# Designing a minibinder for 5-hydroxyisourate hydrolase

This site on 5-hydroxyisourate hydrolase from Bacteroidota posed a problem of mixed chemistry. A binder had to cover aliphatic and aromatic side chains, which are readily buried, while accommodating nearby positive charges and polar backbone, which are costly to take out of water. All structures and binding effects here were computed, and none was tested experimentally.

Target sequence: MKKLFFLLLLCSSLAFSQEKFQLSTHILDISKGTGAPNVEVELRKQDNTNQNWLYVDKKMTDDKGRIKEFLPMNNSNFGIYKLIFKTKPYFANNKQESFYPFIEVVFEIKDNEHYHVPITLSANGYSTYRGN

Starting binder, 88 residues: NEVELVEGDLGSSVILIEAEQADGTVPVFVSEVDLSKSDAEIARILRGTLDYLREDFDHLRLRMSPELLERIKEIFERYGVPFRERSQ

The predicted pose of the binder on its target:
């Protein structure tokens, strides 16, 4: 009885303890007018002392080309980051050659607000912008 | 949500997508239209691009050559992409 009740409380606690995330991105394939699915995106944070890039996490874009839940909002995440969009397999699956082996976007998190850092993409061009 | 169509001195297959922000800055995206595609496919591609960009921008303007503008207007009318036109 007590073990089952404790397990129910633990499950309920997990269901109510939903993580918040400070970063999102998406990839628009502007030549297709659709998201670019199943693209690996890596997140790195710059080391303050030597400017090396420390691994943080990596995730795959979903069927709509989005990663909504990047970088948990646990402590201050202030710092310089880069996203590495590993786009070459995406173009290879489309039987396209791309000028870019991958795309890096460097940005800075300076506050506790949410950051949306997307790209638009074609085989021989890209753009980035700060989204909402 | 109507997109604004505007004439510009551009290549025959180039659309500049001008995305005006509240602070007065205007990010610009370049779309090259594959004119060998069907009108239906061109409409689908442009609508998809606009739908994605509208997640971040309230005011979108497409700048293109006069000849391309004529074709895009016909395509948008036929396939129900809302737009308004402004001459330069």
């Amino acid at each position: 009885m007590k073990k089952l009740f404790f397990l129910l409380l633990l499950c309920s606690s997990l269901a109510f303890s939903q993580e918040k995330f400070q970063l999102s991105t998406h990839i628009l394939d502007i030549s297709k007018g659709t998201g670019a699915p199943n693209v690996e995106v890596e997140l790195r944070k710059q080391d303050n002392t030597n400017q090396n890039w420390l691994y943080v996490d990596k995730k795959m874009t979903d069927d709509k080309g989005r990663i909504k839940e990047f970088l948990p909002m646990n402590n201050s995440n202030f710092g310089i980051y880069k996203l590495i969009f590993k786009t070459k397999p995406y173009f290879a699956n489309n039987k396209q050659e791309s000028f870019y082996p991958f795309i890096e976007v460097v940005f800075e998190i300076k506050d506790n607000e949410h950051y949306h850092v997307p790209i638009t993409l074609s085989a021989n061009g890209y753009s980035t912008y700060r989204g909402n | 949500n109507e997109v604004e169509l505007v004439e510009g001195d551009l290549g025959s297959s180039v659309i500049l997508i001008e995305a005006e922000q509240a602070d007065g800055t205007v990010p610009v995206f370049v779309s090259e239209v594959d004119l060998s595609k069907s009108d239906a496919e061109i409409a689908r591609i442009l609508r998809g691009t606009l739908d994605y960009l509208r997640e971040d921008f309230d005011h979108l303007r497409l700048r293109m050559s006069p000849e391309l503008l004529e074709r895009i207007k016909e395509i948008f009318e036929r396939y129900g992409v809302p737009f308004r036109e402004r001459s330069q």

The binder initially made contact through its first helix, the adjoining loop and Phe29 on its third strand. Each design applied swaps to the running best and was compared with it; only improvements were carried forward.

1. After Ile45→Asp, predicted affinity was lower. Both side chains, on the first helix, lay against target Lys32. Opposite charges might seem attractive, but no salt bridge appeared. Isoleucine probably suited the hydrocarbon stem of the lysine better.

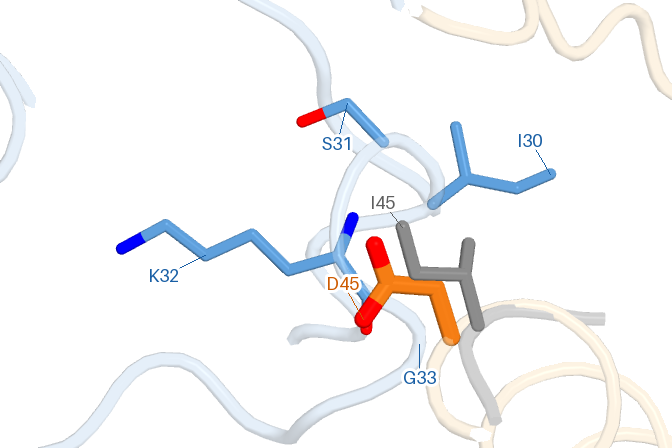
Ile45→Asp near target Lys32, with the old side chain gray, the new one orange and target residues blue. Only one of the repeated predictions is pictured each time, with dashes for its possible hydrogen bonds; the discussion ignores those that don't recur across predictions.

2. Ile17→Thr, Leu53→Ile and Glu55→Arg were assessed together, and the predicted verdict was neutral. Strand position 17 lost a marginal contact with target Ile30, helix position 53 loosened against target Leu28, and a salt bridge to target Arg66 became a pairing of like charges. New hydrogen bonds from binder Gln21 to target Arg130 and Asn132 may have compensated.

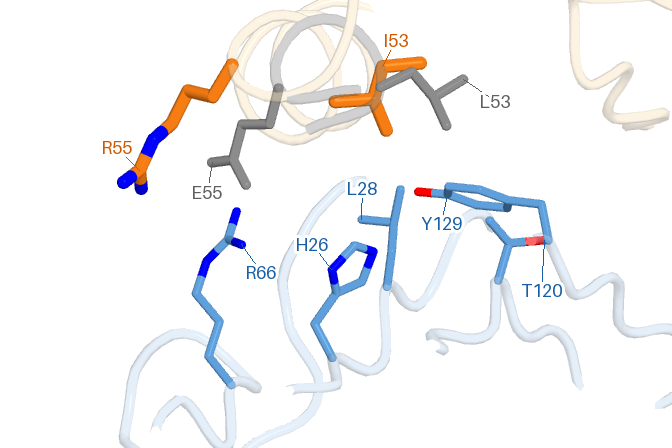
Glu55→Arg and Leu53→Ile near target Leu28 and Arg66.

3. The variant with Phe29→Tyr, Tyr52→Phe and Glu55→Leu was predicted to bind far less tightly than the running best. The swaps added a hydroxyl where Phe29 had met target Thr120, Ser127 and Tyr129, removed the hydroxyl of Tyr52, and eliminated the charge facing target Arg66. No reliable placement emerged, so the responsible swap remained unknown.

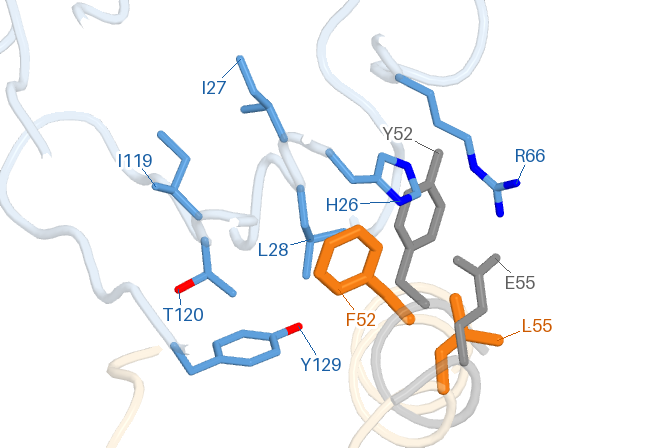
Tyr52→Phe and Glu55→Leu near target His26, Leu28 and Arg66.

4. For Thr49→Ile, the prediction was that binding went up. This helix position rested against target Ile30 before and after. Exchanging a hydroxyl for more hydrocarbon, while keeping the branched shape, probably gave that nonpolar neighbor a better partner. Ile49 joined the running best.

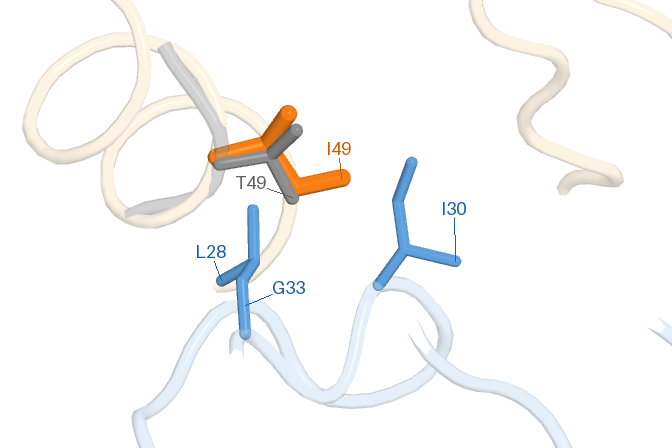
Thr49→Ile near target Leu28, Ile30 and Gly33.

5. Carrying Val28→Thr, Tyr52→Thr and Glu74→Arg, the binder was expected to bind better. Positions 28 and 74, on the third strand and second helix, had no persistent target contacts. Thr52 still met target His26 and Leu28, but gave up the tyrosine's packing on target Thr34 and Gly35 and its hydrogen bonds to the backbone of Gly35 and Lys64. Those contacts were evidently dispensable, though no single swap could be credited. All three were kept.

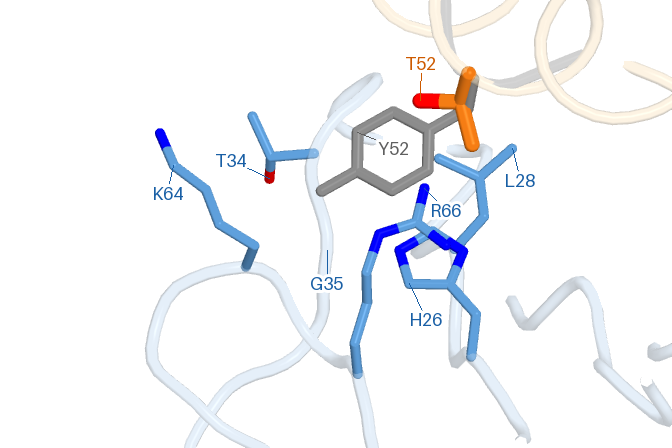
Tyr52→Thr near target His26, Leu28 and Gly35.

6. Arg44→His, Ile49→Leu and Thr52→Asn were predicted to weaken binding. His44, on the first helix, lost the arginine's light touch on target Lys32 and Thr34, while Asn52 kept the threonine's partners. Leu49 added contacts with target Leu28 and Gly33, but binder Asp56 lost its hold on target Tyr129 and Gly131. Gains at one spot may have cost the fit at another.

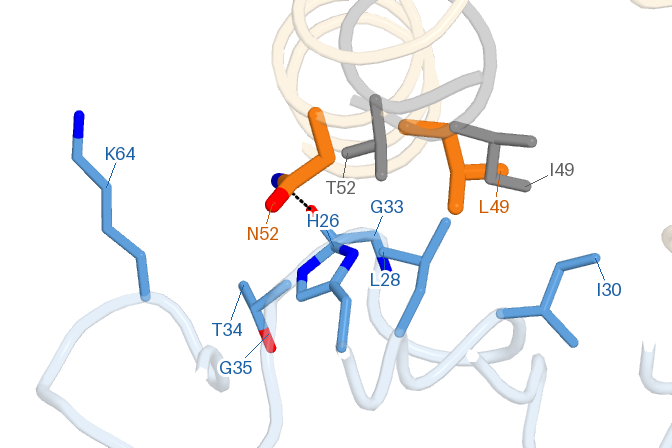
Thr52→Asn and Ile49→Leu near target His26, Leu28 and Ile30.

7. After Arg44→Gln, Ile49→Val and Glu55→Ala, computed affinity fell. Gln44 made no lasting contact, Val49 offered target Ile30 less hydrocarbon, and Ala55 could not pair with target Arg66. Binder Thr52 also slipped off target His26. Several small losses plausibly added up.

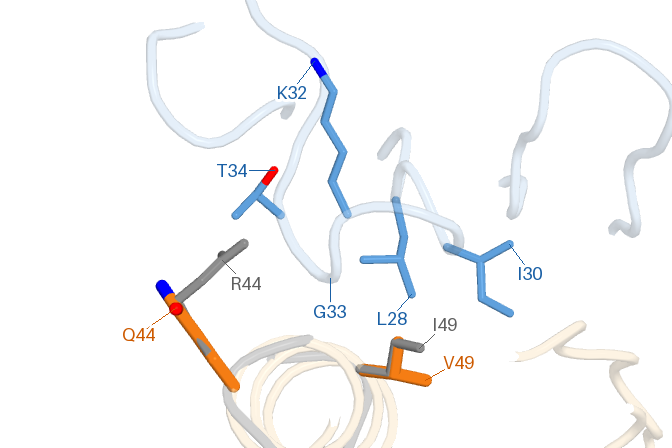
Ile49→Val and Arg44→Gln near target Ile30, Lys32 and Thr34.

8. Phe29→Trp, Arg44→Asn and Asp56→Asn together came out as a predicted loss. Trp29 additionally reached target Ile30 and hydrogen-bonded to target Ser127, while Asn44 lost contact. On the first helix, Asn56 lacked the aspartate's hydrogen bond to target Tyr129 and part of its bonding to target Asn132. A carboxylate, the stronger acceptor, may have suited this polar corner better.

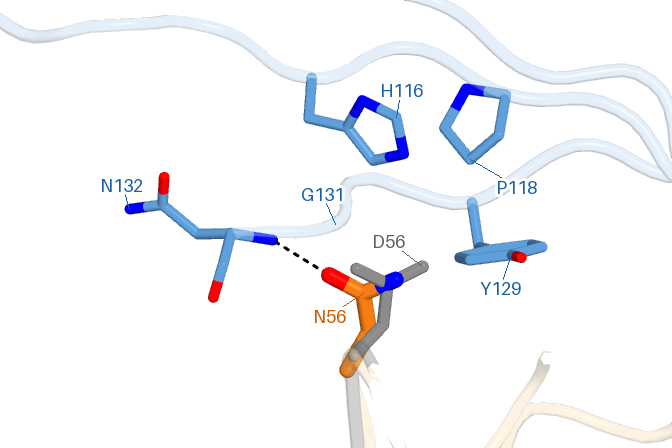
Asp56→Asn near target Tyr129, Gly131 and Asn132.

9. The variant with Ser12→Pro, Ile49→Thr and Arg54→Tyr was expected to bind less tightly. Neither loop position 12 nor helix position 54 engaged the target. Returning threonine to the spot against target Ile30 undid the swap from design 4, making it the likeliest cause.

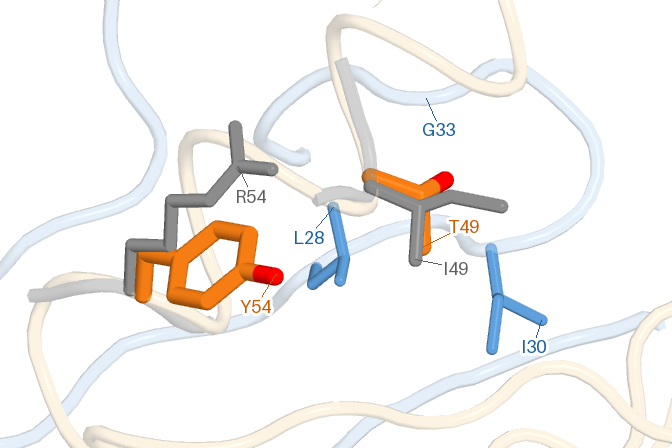
Ile49→Thr and Arg54→Tyr, with target Leu28, Ile30 and Gly33.

10. For Val14→Ile, the prediction was that binding went down. Neither side chain at this second-strand position had a regular target partner, so the contacts offered no explanation.

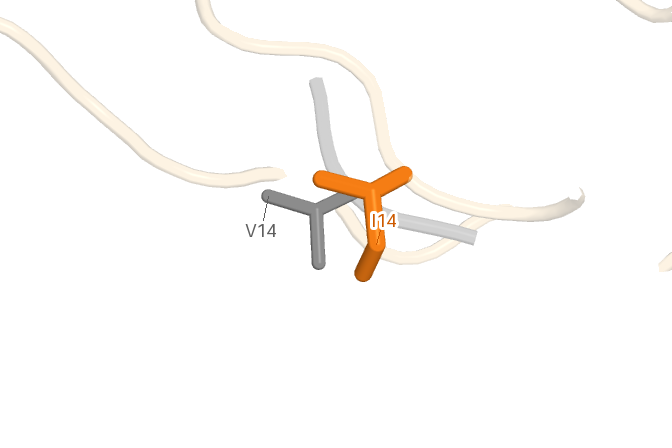
Val14→Ile, with no target residue near enough to draw.

11. Carrying Phe29→Val, Ile49→Tyr and Glu55→Ala, the binder was predicted to bind far worse. The swaps removed the ring facing target Tyr129, introduced a bulky one where target Ile30 had been covered, and deleted the partner of target Arg66. A gap and crowding were both possible, but the modeled complex was too uncertain to tell.

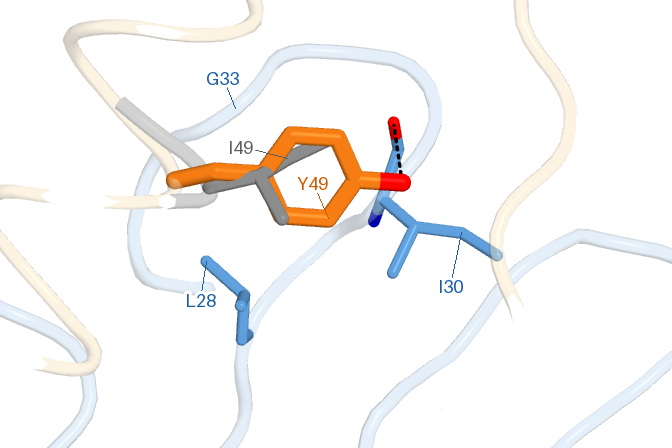
Ile49→Tyr near target Leu28, Ile30 and Gly33.

12. In the computational screen, Arg44→Lys, Ile45→Met and Glu55→Ser weakened binding. Met45 kept target Lys32 and added target Ser31, but Lys44 made no sustained contact. Ser55 merely brushed target Asn132 instead of pairing with target Arg66. The wider reach of methionine apparently did not offset these losses.

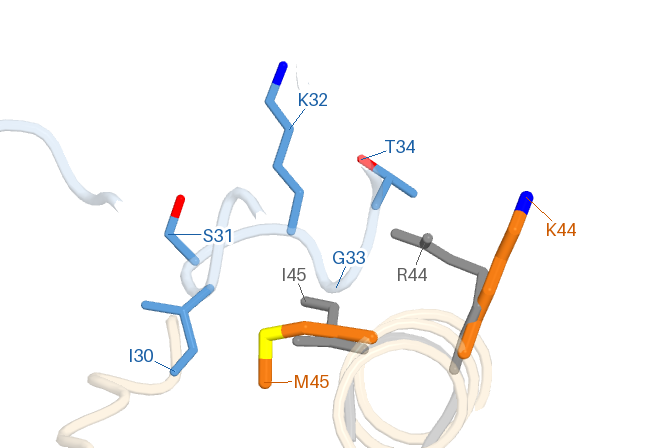
Ile45→Met and Arg44→Lys near target Ser31, Lys32 and Thr34.

13. After Ile45→Asn, Ile49→Phe and Phe57→Trp, predicted affinity was far lower. Position 45 became polar where it had met target Lys32, and larger side chains replaced those against target Ile30 and, at loop position 57, target Tyr129. No dependable pose was found. As in design 11, a ring at 49 may have been too bulky, though neither design isolated it.

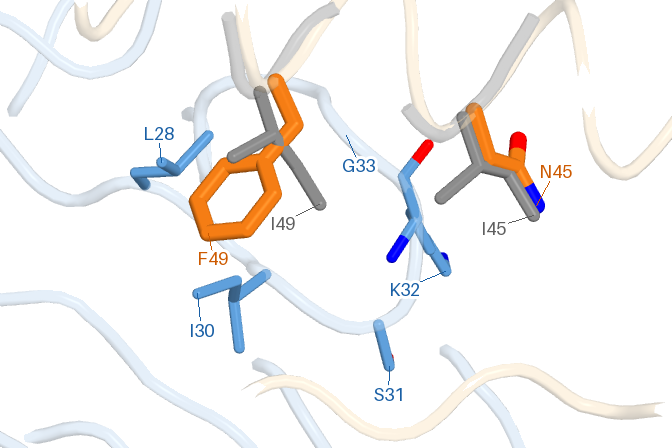
Ile49→Phe and Ile45→Asn near target Ile30 and Lys32, with the variant laid onto the earlier design's pose.

14. The predicted verdict on Phe29→Ala, Arg44→Tyr and Glu55→His was a large loss. Ala29 only grazed the target and no longer reached its Tyr129. Tyr44 stayed as peripheral as the arginine, and His55 skimmed target Arg66 without a salt bridge. Leaving the surface under Phe29 uncovered probably contributed.

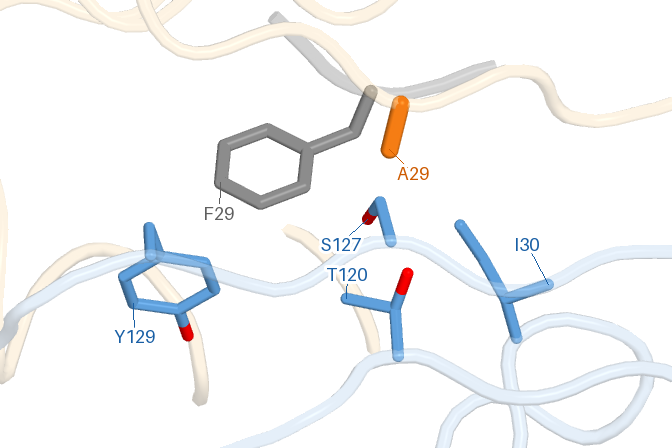
Phe29→Ala near target Thr120, Ser127 and Tyr129.

15. The variant with Phe29→Trp, Ser31→Pro and Arg44→Val was expected to bind less tightly. Trp29 and its strand neighbor Pro31 both pressed against target Ile30, and Trp29 hydrogen-bonded to target Thr120, while Val44 lost touch with the target. The added contacts did not explain the decline; proline, lacking a backbone NH, may have disturbed the binder's sheet.

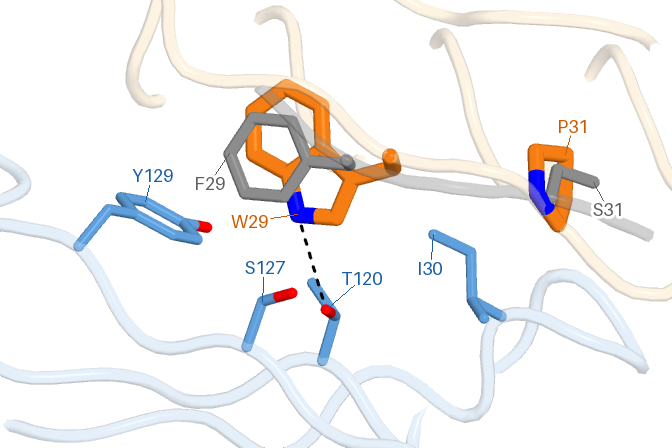
Phe29→Trp and Ser31→Pro near target Ile30, Thr120 and Tyr129.

16. For Asp9→Asn, Pro27→Asn and His59→Ile, the prediction was that binding went up. Loop position 9 and strand position 59 stayed clear of the target. Asn27, on the third strand, lightly touched target Thr128 and Tyr129, and binder Gln21 gained a hydrogen bond to the backbone of target Arg130. That bond may have helped, but it had also appeared in designs 2 and 6 without an overall gain. All three swaps were kept.

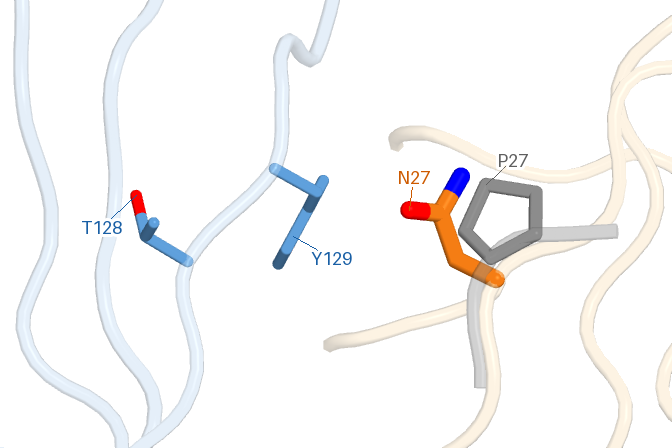
Pro27→Asn near target Thr128 and Tyr129.

17. Carrying Gly48→Asn, Arg63→Phe and Leu68→Met, the binder was predicted to bind worse. On the first helix, Asn48 turned a faint contact with target Gly33 into packing and a hydrogen bond to its backbone. Positions 63 and 68, on the fourth strand and second helix, stayed off the interface. The contacts left the loss unexplained.

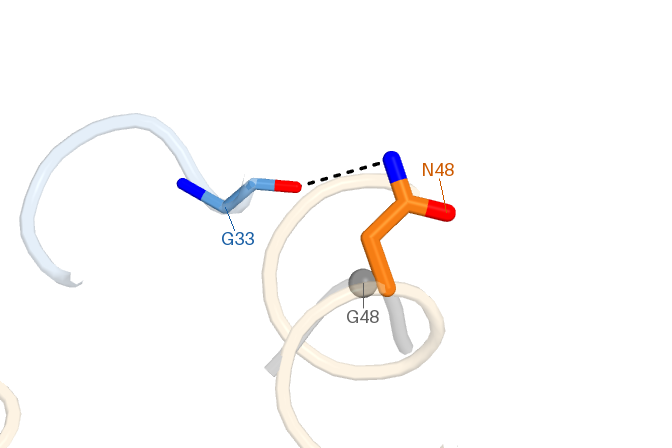
Gly48→Asn near target Gly33.

18. Val30→Leu was predicted to leave binding about unchanged. Both side chains on the third strand only skimmed target Ile30, so the extra carbon apparently found little to cover. Val30 stayed.

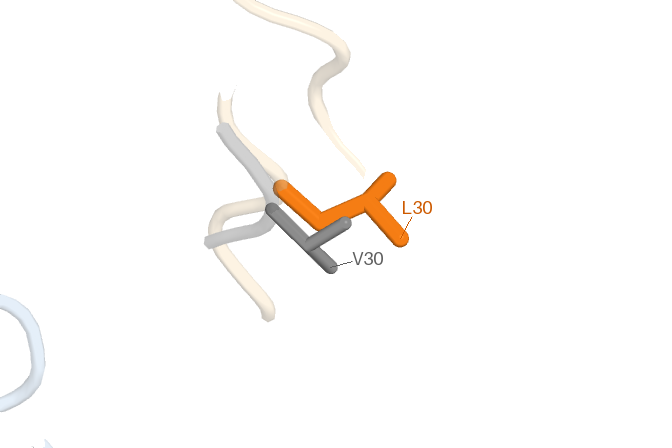
Val30→Leu, with no target residue near enough to draw.

Design 16 was the overall best, with a confidently modeled interface and far better predicted binding than the start. It carried Asp9→Asn, Pro27→Asn, Val28→Thr, Thr49→Ile, Tyr52→Thr, His59→Ile and Glu74→Arg.

Final sequence: NEVELVEGNLGSSVILIEAEQADGTVNTFVSEVDLSKSDAEIARILRGILDTLREDFDILRLRMSPELLERIKRIFERYGVPFRERSQ

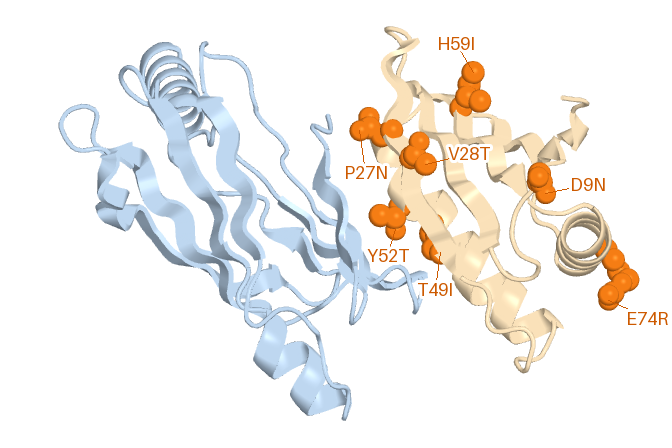
The final complex, with the target pale blue, the binder pale orange and side chains that differ from the start as orange spheres.

For this target, the predictions favored well-fitting nonpolar side chains with polar partners around them. The clearest preferences, each from a single swap, were isoleucine over threonine at binder position 49, against target Ile30, and isoleucine over aspartate at 45, against target Lys32. The best design also used Phe29 to cover target Thr120 and Tyr129, Phe57 to meet Tyr129, and a compact Thr52 against target His26 and Leu28.

Among polar contacts, the predictions favored keeping Asp56 bonded to target Tyr129 and Asn132, with Gln21 reaching the backbone of target Arg130. Glu55 paired with target Arg66, although design 2 suggested that this bridge could be compensated for.

The predictions disfavored aromatic rings at 49, smaller or larger residues at 29, and replacements for Arg44, though all were tried only alongside other swaps. They also cautioned against treating an added contact as a gain, since several designs made new contacts and still had weaker predicted binding.